Biochemist: How does a nanobody grip a patch where greasy methionine, leucine and isoleucine side chains lie beside glutamate, lysines and exposed backbone? That is the problem at this site on an EthD domain-containing protein from Alternaria.

The target sequence is: MPGATAIVLYPRKEGSTFDKEYYLKTHMPLAMKHWGPHGLKSYAVSELSADGPYSISSVMEFDSQEAVGKAMQDPGTKEIMDDVKNFTNSEPILVHGNIIGTS

The starting nanobody is: QLQLVETGGGLVKPGGSLRLSCVVSGFLNPLSSLAWVRQAPGKELEWVSDIKLVNGVTYYADSVKGRFTISTDNAKNTLYLQMSSLKPEDTAVYYCARESLLKKGEYDYWGQGTQVTVSS

In silico complex, binder last:
Amino acid sequence: MPGATAIVLYPRKEGSTFDKEYYLKTHMPLAMKHWGPHGLKSYAVSELSADGPYSISSVMEFDSQEAVGKAMQDPGTKEIMDDVKNFTNSEPILVHGNIIGTS
Amino acid sequence: QLQLVETGGGLVKPGGSLRLSCVVSGFLNPLSSLAWVRQAPGKELEWVSDIKLVNGVTYYADSVKGRFTISTDNAKNTLYLQMSSLKPEDTAVYYCARESLLKKGEYDYWGQGTQVTVSS
Repeated sequence: MPGATAIVLYPRKEGSTFDKEYYLKTHMPLAMKHWGPHGLKSYAVSELSADGPYSISSVMEFDSQEAVGKAMQDPGTKEIMDDVKNFTNSEPILVHGNIIGTS
Repeated sequence: QLQLVETGGGLVKPGGSLRLSCVVSGFLNPLSSLAWVRQAPGKELEWVSDIKLVNGVTYYADSVKGRFTISTDNAKNTLYLQMSSLKPEDTAVYYCARESLLKKGEYDYWGQGTQVTVSS
């Protein structure tokens, strides 16, 4: 019943660029195509406040941590990772964990 | 800052075994791929093995398949290379390196290397 959260953060650093239109129209649908069958339920992409260390976040809800693991093992995950260069020069950081509460 | 430090090299006879360690300090992005890369005297760098941290999938150069095993111990932030059935041609400086997420096939963080010598 409790799911898992996977969060991708893109660091803000001098000279970094991020193509938001490509990310929303191409990259995230690609991720849903490959990870939806493994229990990716939804995502929210945020443009983060300028005074913090990250510029963009993608908060993803999965059915479970097991589902996150299976998604990462899917062959399409290589395609998702290889697509990063098409929208940013900022190295994505992944964090994930079990959901321990909701409202 | 990410830092990589190799240890465990040494002199070993043909047919022997060694385990190399690479201690990782600083933040290591779980999306990273870590690799062992070696350079024999007078030769170019040769990729040996890598591991995808996010899913544990491993890859090996044909020259080492069946003899070398790459692994991690996340509790100790350490990457290992277990080498067995060592041959004189395995003599090299062995580097631990992180593959760039943005530029495939390129390494953006390197250790200083550890010498492995396989000799009678």

Structural biologist: The site spans helices, a loop and a strand, so shape matters alongside chemistry. Every structure and outcome here is computed, with no experimental confirmation. Numbering runs sequentially along each chain and follows no antibody scheme.

Biochemist: In the binder's CDR3, Leu102 rests against target loop residues Asn89 and Ser90. What does Leu102 to Ile do?

Structural biologist: The modelled interaction gets weaker, and the binder has no reliable placement. Branching next to the backbone may fit this spot less well.

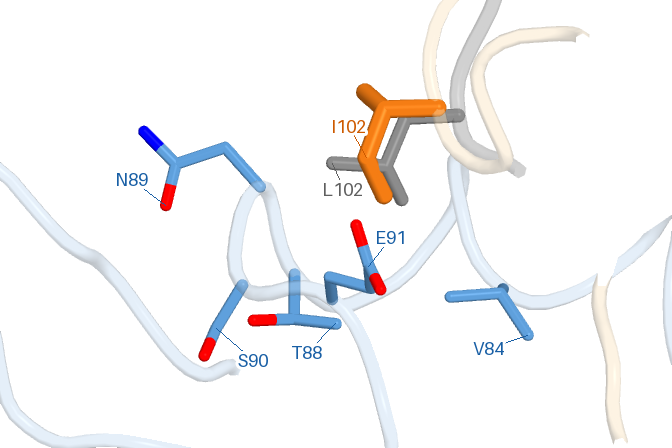
Leu102 to Ile near target Asn89 and Ser90, with the old side chain gray, the new one orange and target residues blue. The close-ups each come from a single predicted structure, whose polar contacts are dashed; the discussion ignores those that don't recur across predictions.

Biochemist: And Leu102 to Pro, beside the same loop?

Structural biologist: It underperforms badly in silico, leaving no dependable contacts to read. Proline restricts the backbone, perhaps in a way this version of CDR3 cannot accommodate.

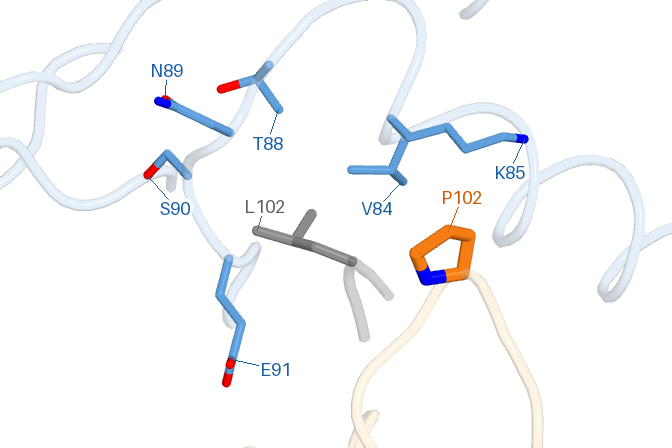
Leu102 to Pro, overlaid on the baseline pose near target Val84, Asn89 and Ser90.

Biochemist: In CDR1, Asn29 hydrogen-bonds to target Glu91 and the Pro92 backbone, and touches Ile93. What about Asn29 to Pro?

Structural biologist: The modelled interface deteriorates sharply, and the pose is uncertain. Proline cannot donate hydrogen bonds, which probably removes a polar anchor.

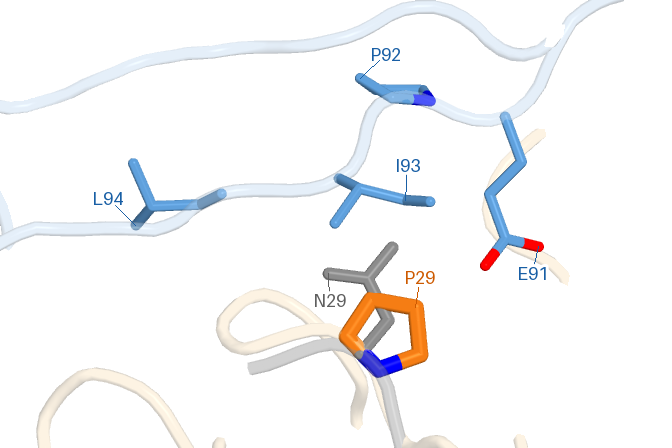
Asn29 to Pro, overlaid on the baseline pose near target Glu91, Pro92 and Ile93.

Biochemist: Take Phe27 to Leu with Asp108 to Tyr. Phe27 in CDR1 touches target Ile93, while Asp108 in CDR3 sits near the like charge of target Glu91.

Structural biologist: The pair is expected to reduce affinity, and no clear pose emerges. Losing the ring at 27 might outweigh any relief of repulsion, but the edits cannot be separated.

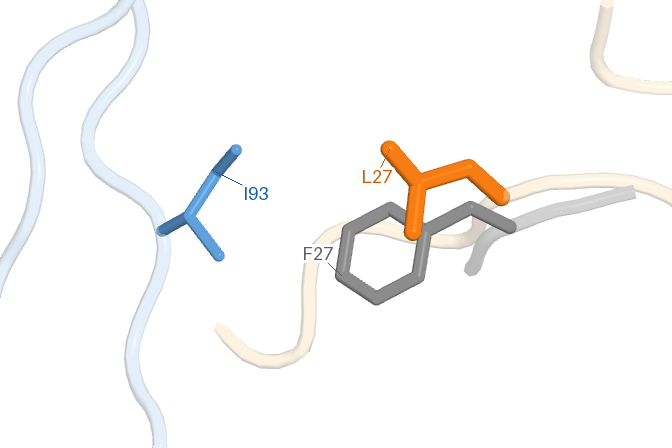
Phe27 to Leu, overlaid on the baseline pose beside target Ile93.

Biochemist: Pro30 in CDR1 only grazes target Leu94. How does Pro30 to Tyr fare?

Structural biologist: It performs about the same in silico, so the start remains the baseline. Tyrosine lies against Leu94, and binder Leu31 and Leu102 reach target Ile93 and Val84 respectively. The contacts don't explain why no gain follows.

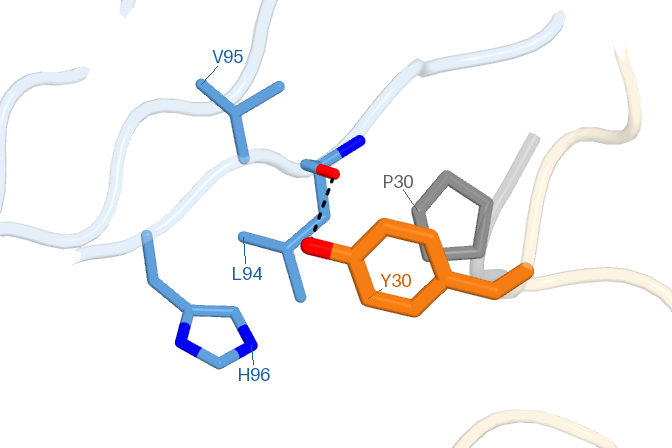
Pro30 to Tyr beside target Leu94, Val95 and His96.

Biochemist: What about Leu101 to Ile with Leu102 to Pro? In CDR3, Leu101 touches target Glu91 and Pro92, and Leu102 touches target Asn89 and Ser90.

Structural biologist: The modelled interface improves, and this becomes the baseline. Ile101 meets target Met81 and Pro92, while Pro102 meets target Val84, Lys85 and Asn89. Binder Asn29 adds a hydrogen bond to the target's Leu94 backbone, and binder Pro30 and Ser100 settle against Leu94 and Glu91 respectively. Since proline alone is harmful, isoleucine seems to let the loop seat against the target's hydrophobic helix surface.

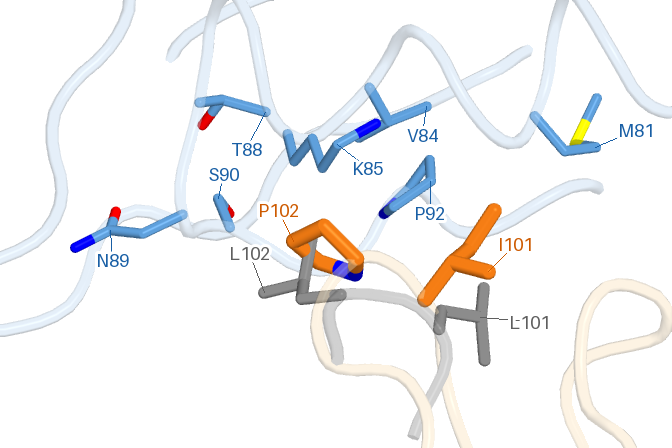
Leu101 to Ile and Leu102 to Pro near target Met81, Val84, Lys85 and Pro92.

Biochemist: Now consider Val54 to Ile with Ile101 to Leu. Val54 in CDR2 contacts target Met72, and Ile101 contacts target Met81 and Pro92.

Structural biologist: The modelled interaction gets much weaker, with no trustworthy pose. Leu101 again sits beside Pro102, so that pairing is the likely cause.

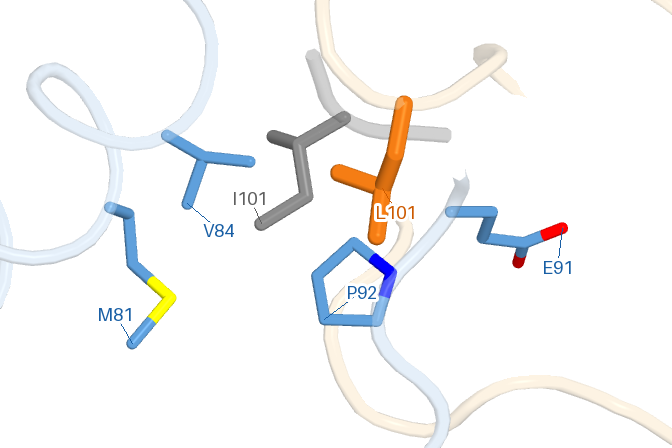
Ile101 to Leu, overlaid on the baseline pose near target Met81 and Pro92.

Biochemist: And Val54 to Ile alone, at that Met72 contact?

Structural biologist: Predicted affinity is essentially unchanged, and the baseline keeps valine. Isoleucine touches the same methionine, so its extra carbon appears tolerated. That points to position 101 as the source of the previous loss.

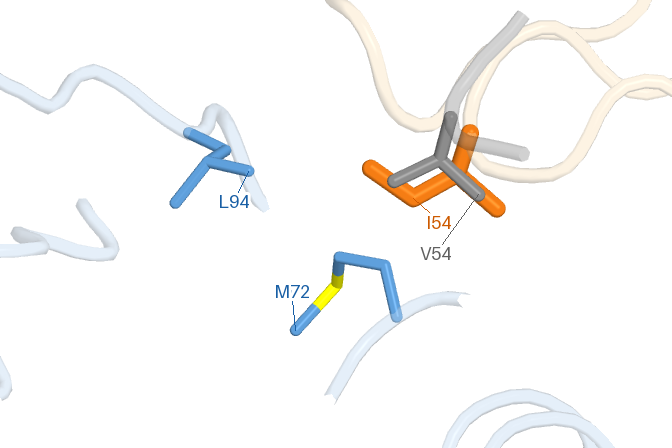
Val54 to Ile near target Met72 and Leu94.

Biochemist: Suppose Val54 to Ile, beside Met72, comes with Pro102 to Leu, where proline touches target Val84, Lys85 and Asn89?

Structural biologist: It roughly ties in silico, so neither edit is kept. Ile54 stays on Met72, and Leu102 shifts to target Asn89, Ser90 and Glu91. Among other rearrangements, binder Ile101 trades Met81 for Glu91, and binder Ser100 loses Glu91. Gains and losses may cancel, and Ile101 apparently accepts either neighbour.

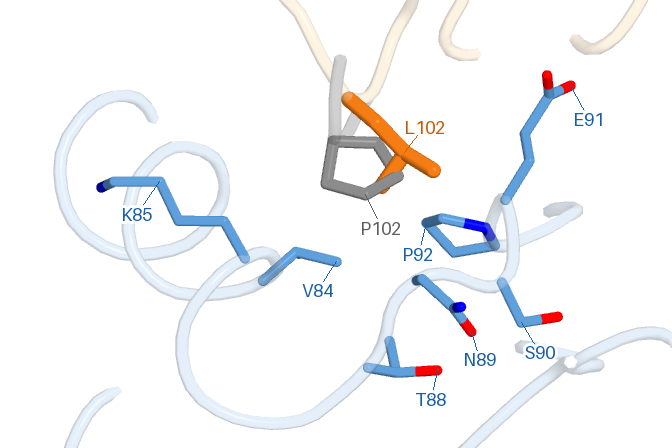
Pro102 to Leu near target Val84, Asn89, Ser90 and Glu91.

Biochemist: What of Ser100 to Asn with Pro102 to Lys? The serine lies against target Glu91, and the proline against Val84, Lys85 and Asn89.

Structural biologist: Together they are expected to reduce affinity greatly, and the binder's position is unresolved. Lysine near target Lys85 could be repelled, though either edit may be responsible.

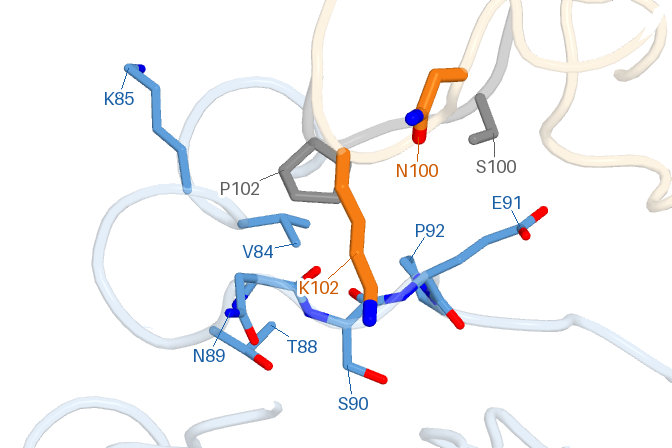
Ser100 to Asn and Pro102 to Lys, overlaid on the baseline pose near target Lys85 and Glu91.

Biochemist: How about Ile101 to Tyr with Pro102 to Tyr? Between them, the old residues cover target Met81, Val84, Lys85, Asn89 and Pro92.

Structural biologist: That variant underperforms by a wide margin in silico and has no convincing pose. Two aromatic rings may be too bulky for the space between helix and loop.

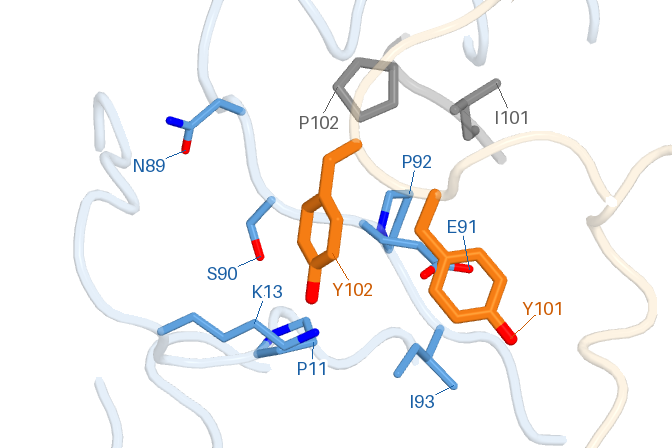
Ile101 to Tyr and Pro102 to Tyr, overlaid on the baseline pose near target Asn89, Glu91 and Pro92.

Biochemist: What happens with Ser100 to Leu, where serine touches target Glu91?

Structural biologist: The modelled interface deteriorates severely. Without a reliable structure, I can only suggest that this proline-containing loop struggles to place the larger side chain.

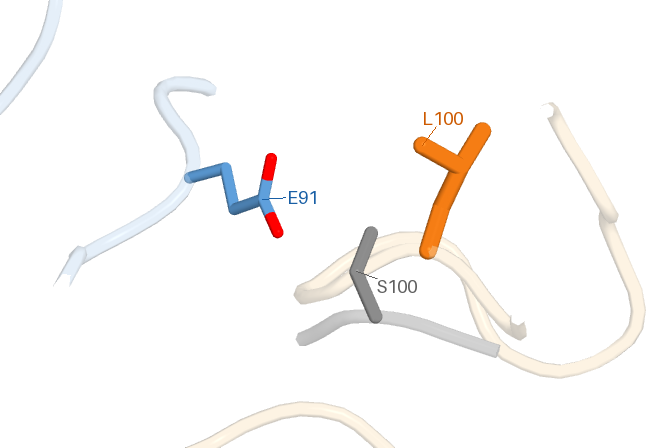
Ser100 to Leu beside target Glu91.

Biochemist: Take Leu31 to Ile with Ser100 to Lys. Leu31 in CDR1 nestles among target Met81, Pro92 and Leu94, while Ser100 meets Glu91.

Structural biologist: The modelled interaction is far weaker. No dependable pose shows lysine pairing with the glutamate. Altered branching at 31 or crowding at 100 could each be the cause.

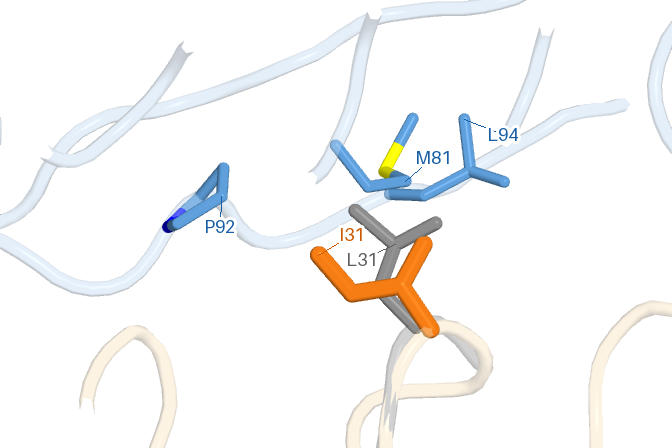
Leu31 to Ile, overlaid on the baseline pose among target Met81, Pro92 and Leu94.

Biochemist: And Ser100 to Leu with Pro102 to Leu? Again, serine contacts target Glu91, and proline contacts Val84, Lys85 and Asn89.

Structural biologist: This pair outperforms the baseline in silico and replaces it. Leu100 rests on Glu91. Leu102 keeps proline's partners and adds target Ser90 and Glu91, and the backbones of binder residues 101 and 102 both hydrogen-bond to Glu91. In exchange, that glutamate loses its hydrogen bond with binder Asn29 and its salt bridge with binder Arg98, and Ile101 leaves Met81.

Leucine has the backbone NH that proline lacks, which plausibly lets the loop cradle the carboxylate. The edits seem to cooperate, since Leu100 is harmful beside Pro102, and restoring Leu102 brings no gain in the Ile54 variant that keeps Ser100.

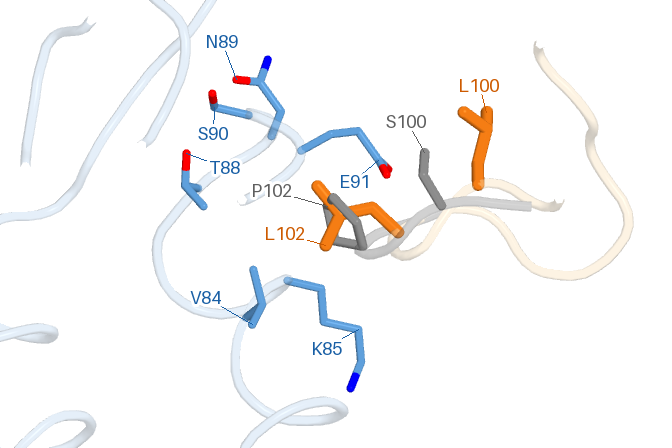
Ser100 to Leu and Pro102 to Leu near target Val84, Lys85, Asn89 and Glu91.

Biochemist: From there, what about Phe27 to Met with Leu100 to Val? Phe27 now covers target Ile93 and Val95, and Leu100 touches Glu91.

Structural biologist: A large reduction in affinity is expected. Met27 finds no lasting partner, Val100 hardly reaches Glu91, and binder Ile101 loses target Pro92. Both edits seem to thin the packing, though their shares are unknown.

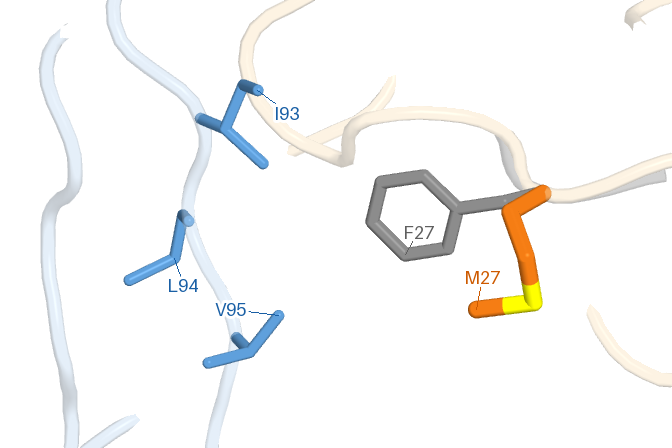
Phe27 to Met near target Ile93, Leu94 and Val95.

Biochemist: Consider Phe27 to Leu with Leu102 to His. The ring lies on those same strand residues, while Leu102 spans target Val84, Lys85 and Asn89 through Glu91.

Structural biologist: The modelled interaction gets weaker. His102 hydrogen-bonds to Glu91 and the Asn89 backbone but leaves the helix, although binder Ile101 picks up Met81 and Val84 there. Leu27 makes no consistent contact. The new polar bonds may not repay the lost packing, but neither edit is isolated.

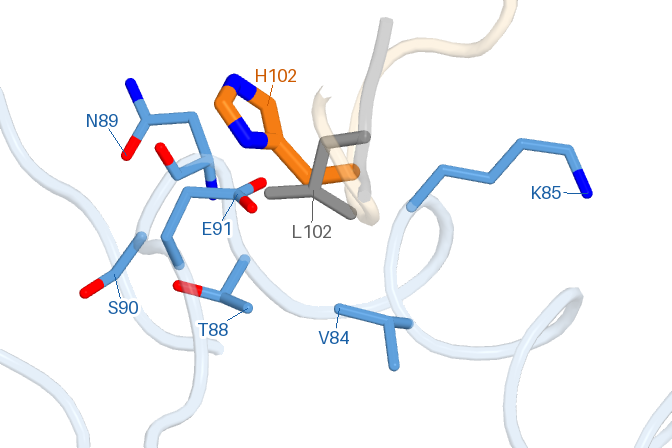
Leu102 to His near target Val84, Lys85, Asn89 and Glu91.

Biochemist: In CDR2, Asn55 now only brushes target Met72 and Gln73. What does Asn55 to Tyr do?

Structural biologist: The modelled interaction gets stronger, and the edit joins the baseline. Tyr55 lies across target Gln73, Thr77 and Lys78, and binder Val54 gains Thr77. The broad ring probably covers helical surface beyond asparagine's reach, including the carbon-rich parts of those polar side chains.

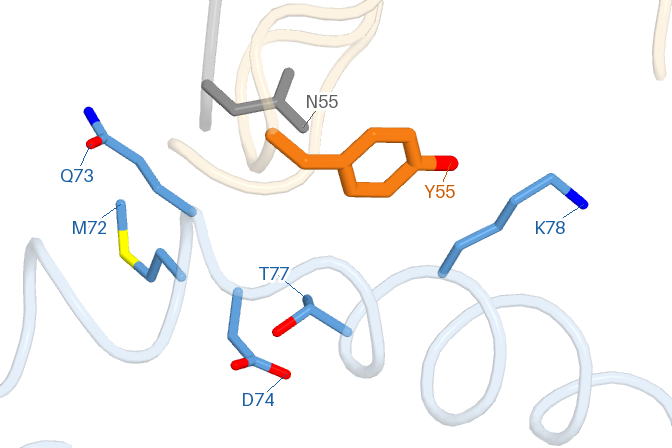
Asn55 to Tyr near target Gln73, Thr77 and Lys78.

Biochemist: Which design ranks highest overall?

Structural biologist: The one carrying Asn55 to Tyr, Ser100 to Leu and Leu101 to Ile, with position 102 back at leucine. It far outperforms the start in silico, and its interface is confidently predicted.

Its sequence is: QLQLVETGGGLVKPGGSLRLSCVVSGFLNPLSSLAWVRQAPGKELEWVSDIKLVYGVTYYADSVKGRFTISTDNAKNTLYLQMSSLKPEDTAVYYCARELILKKGEYDYWGQGTQVTVSS

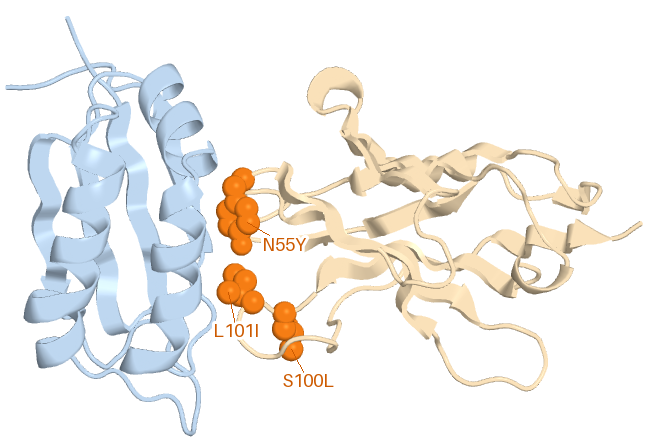
The whole final complex, with the target pale blue, the binder pale orange and side chains that differ from the start as orange spheres.

Biochemist: So what does this target want from a binder?

Structural biologist: In CDR1, the predictions favor an aromatic Phe27 over target Ile93 and Val95, and Leu31 among target Met81, Pro92 and Leu94, though both are varied only in paired edits. Between them, Asn29 supplies hydrogen bonds to the target backbone at Pro92 and Leu94. In CDR2, they favor valine or isoleucine at 54 against target Met72, and tyrosine at 55 across target Gln73, Thr77 and Lys78.

In CDR3, they favor the aliphatic run of Leu100, Ile101 and Leu102. In the top design these side chains cover the target's helix and loop, from Met81 to Pro92, while the backbone hydrogen-bonds to Glu91.

They disfavor proline at 29, and proline at 102 with leucine at either 100 or 101. Paired edits that remove the ring at 27, or bring lysine or two tyrosines into positions 100 to 102, also fare poorly. Those three CDR3 positions are best chosen together, because the same side chain can strengthen or weaken the modelled interaction depending on its neighbours.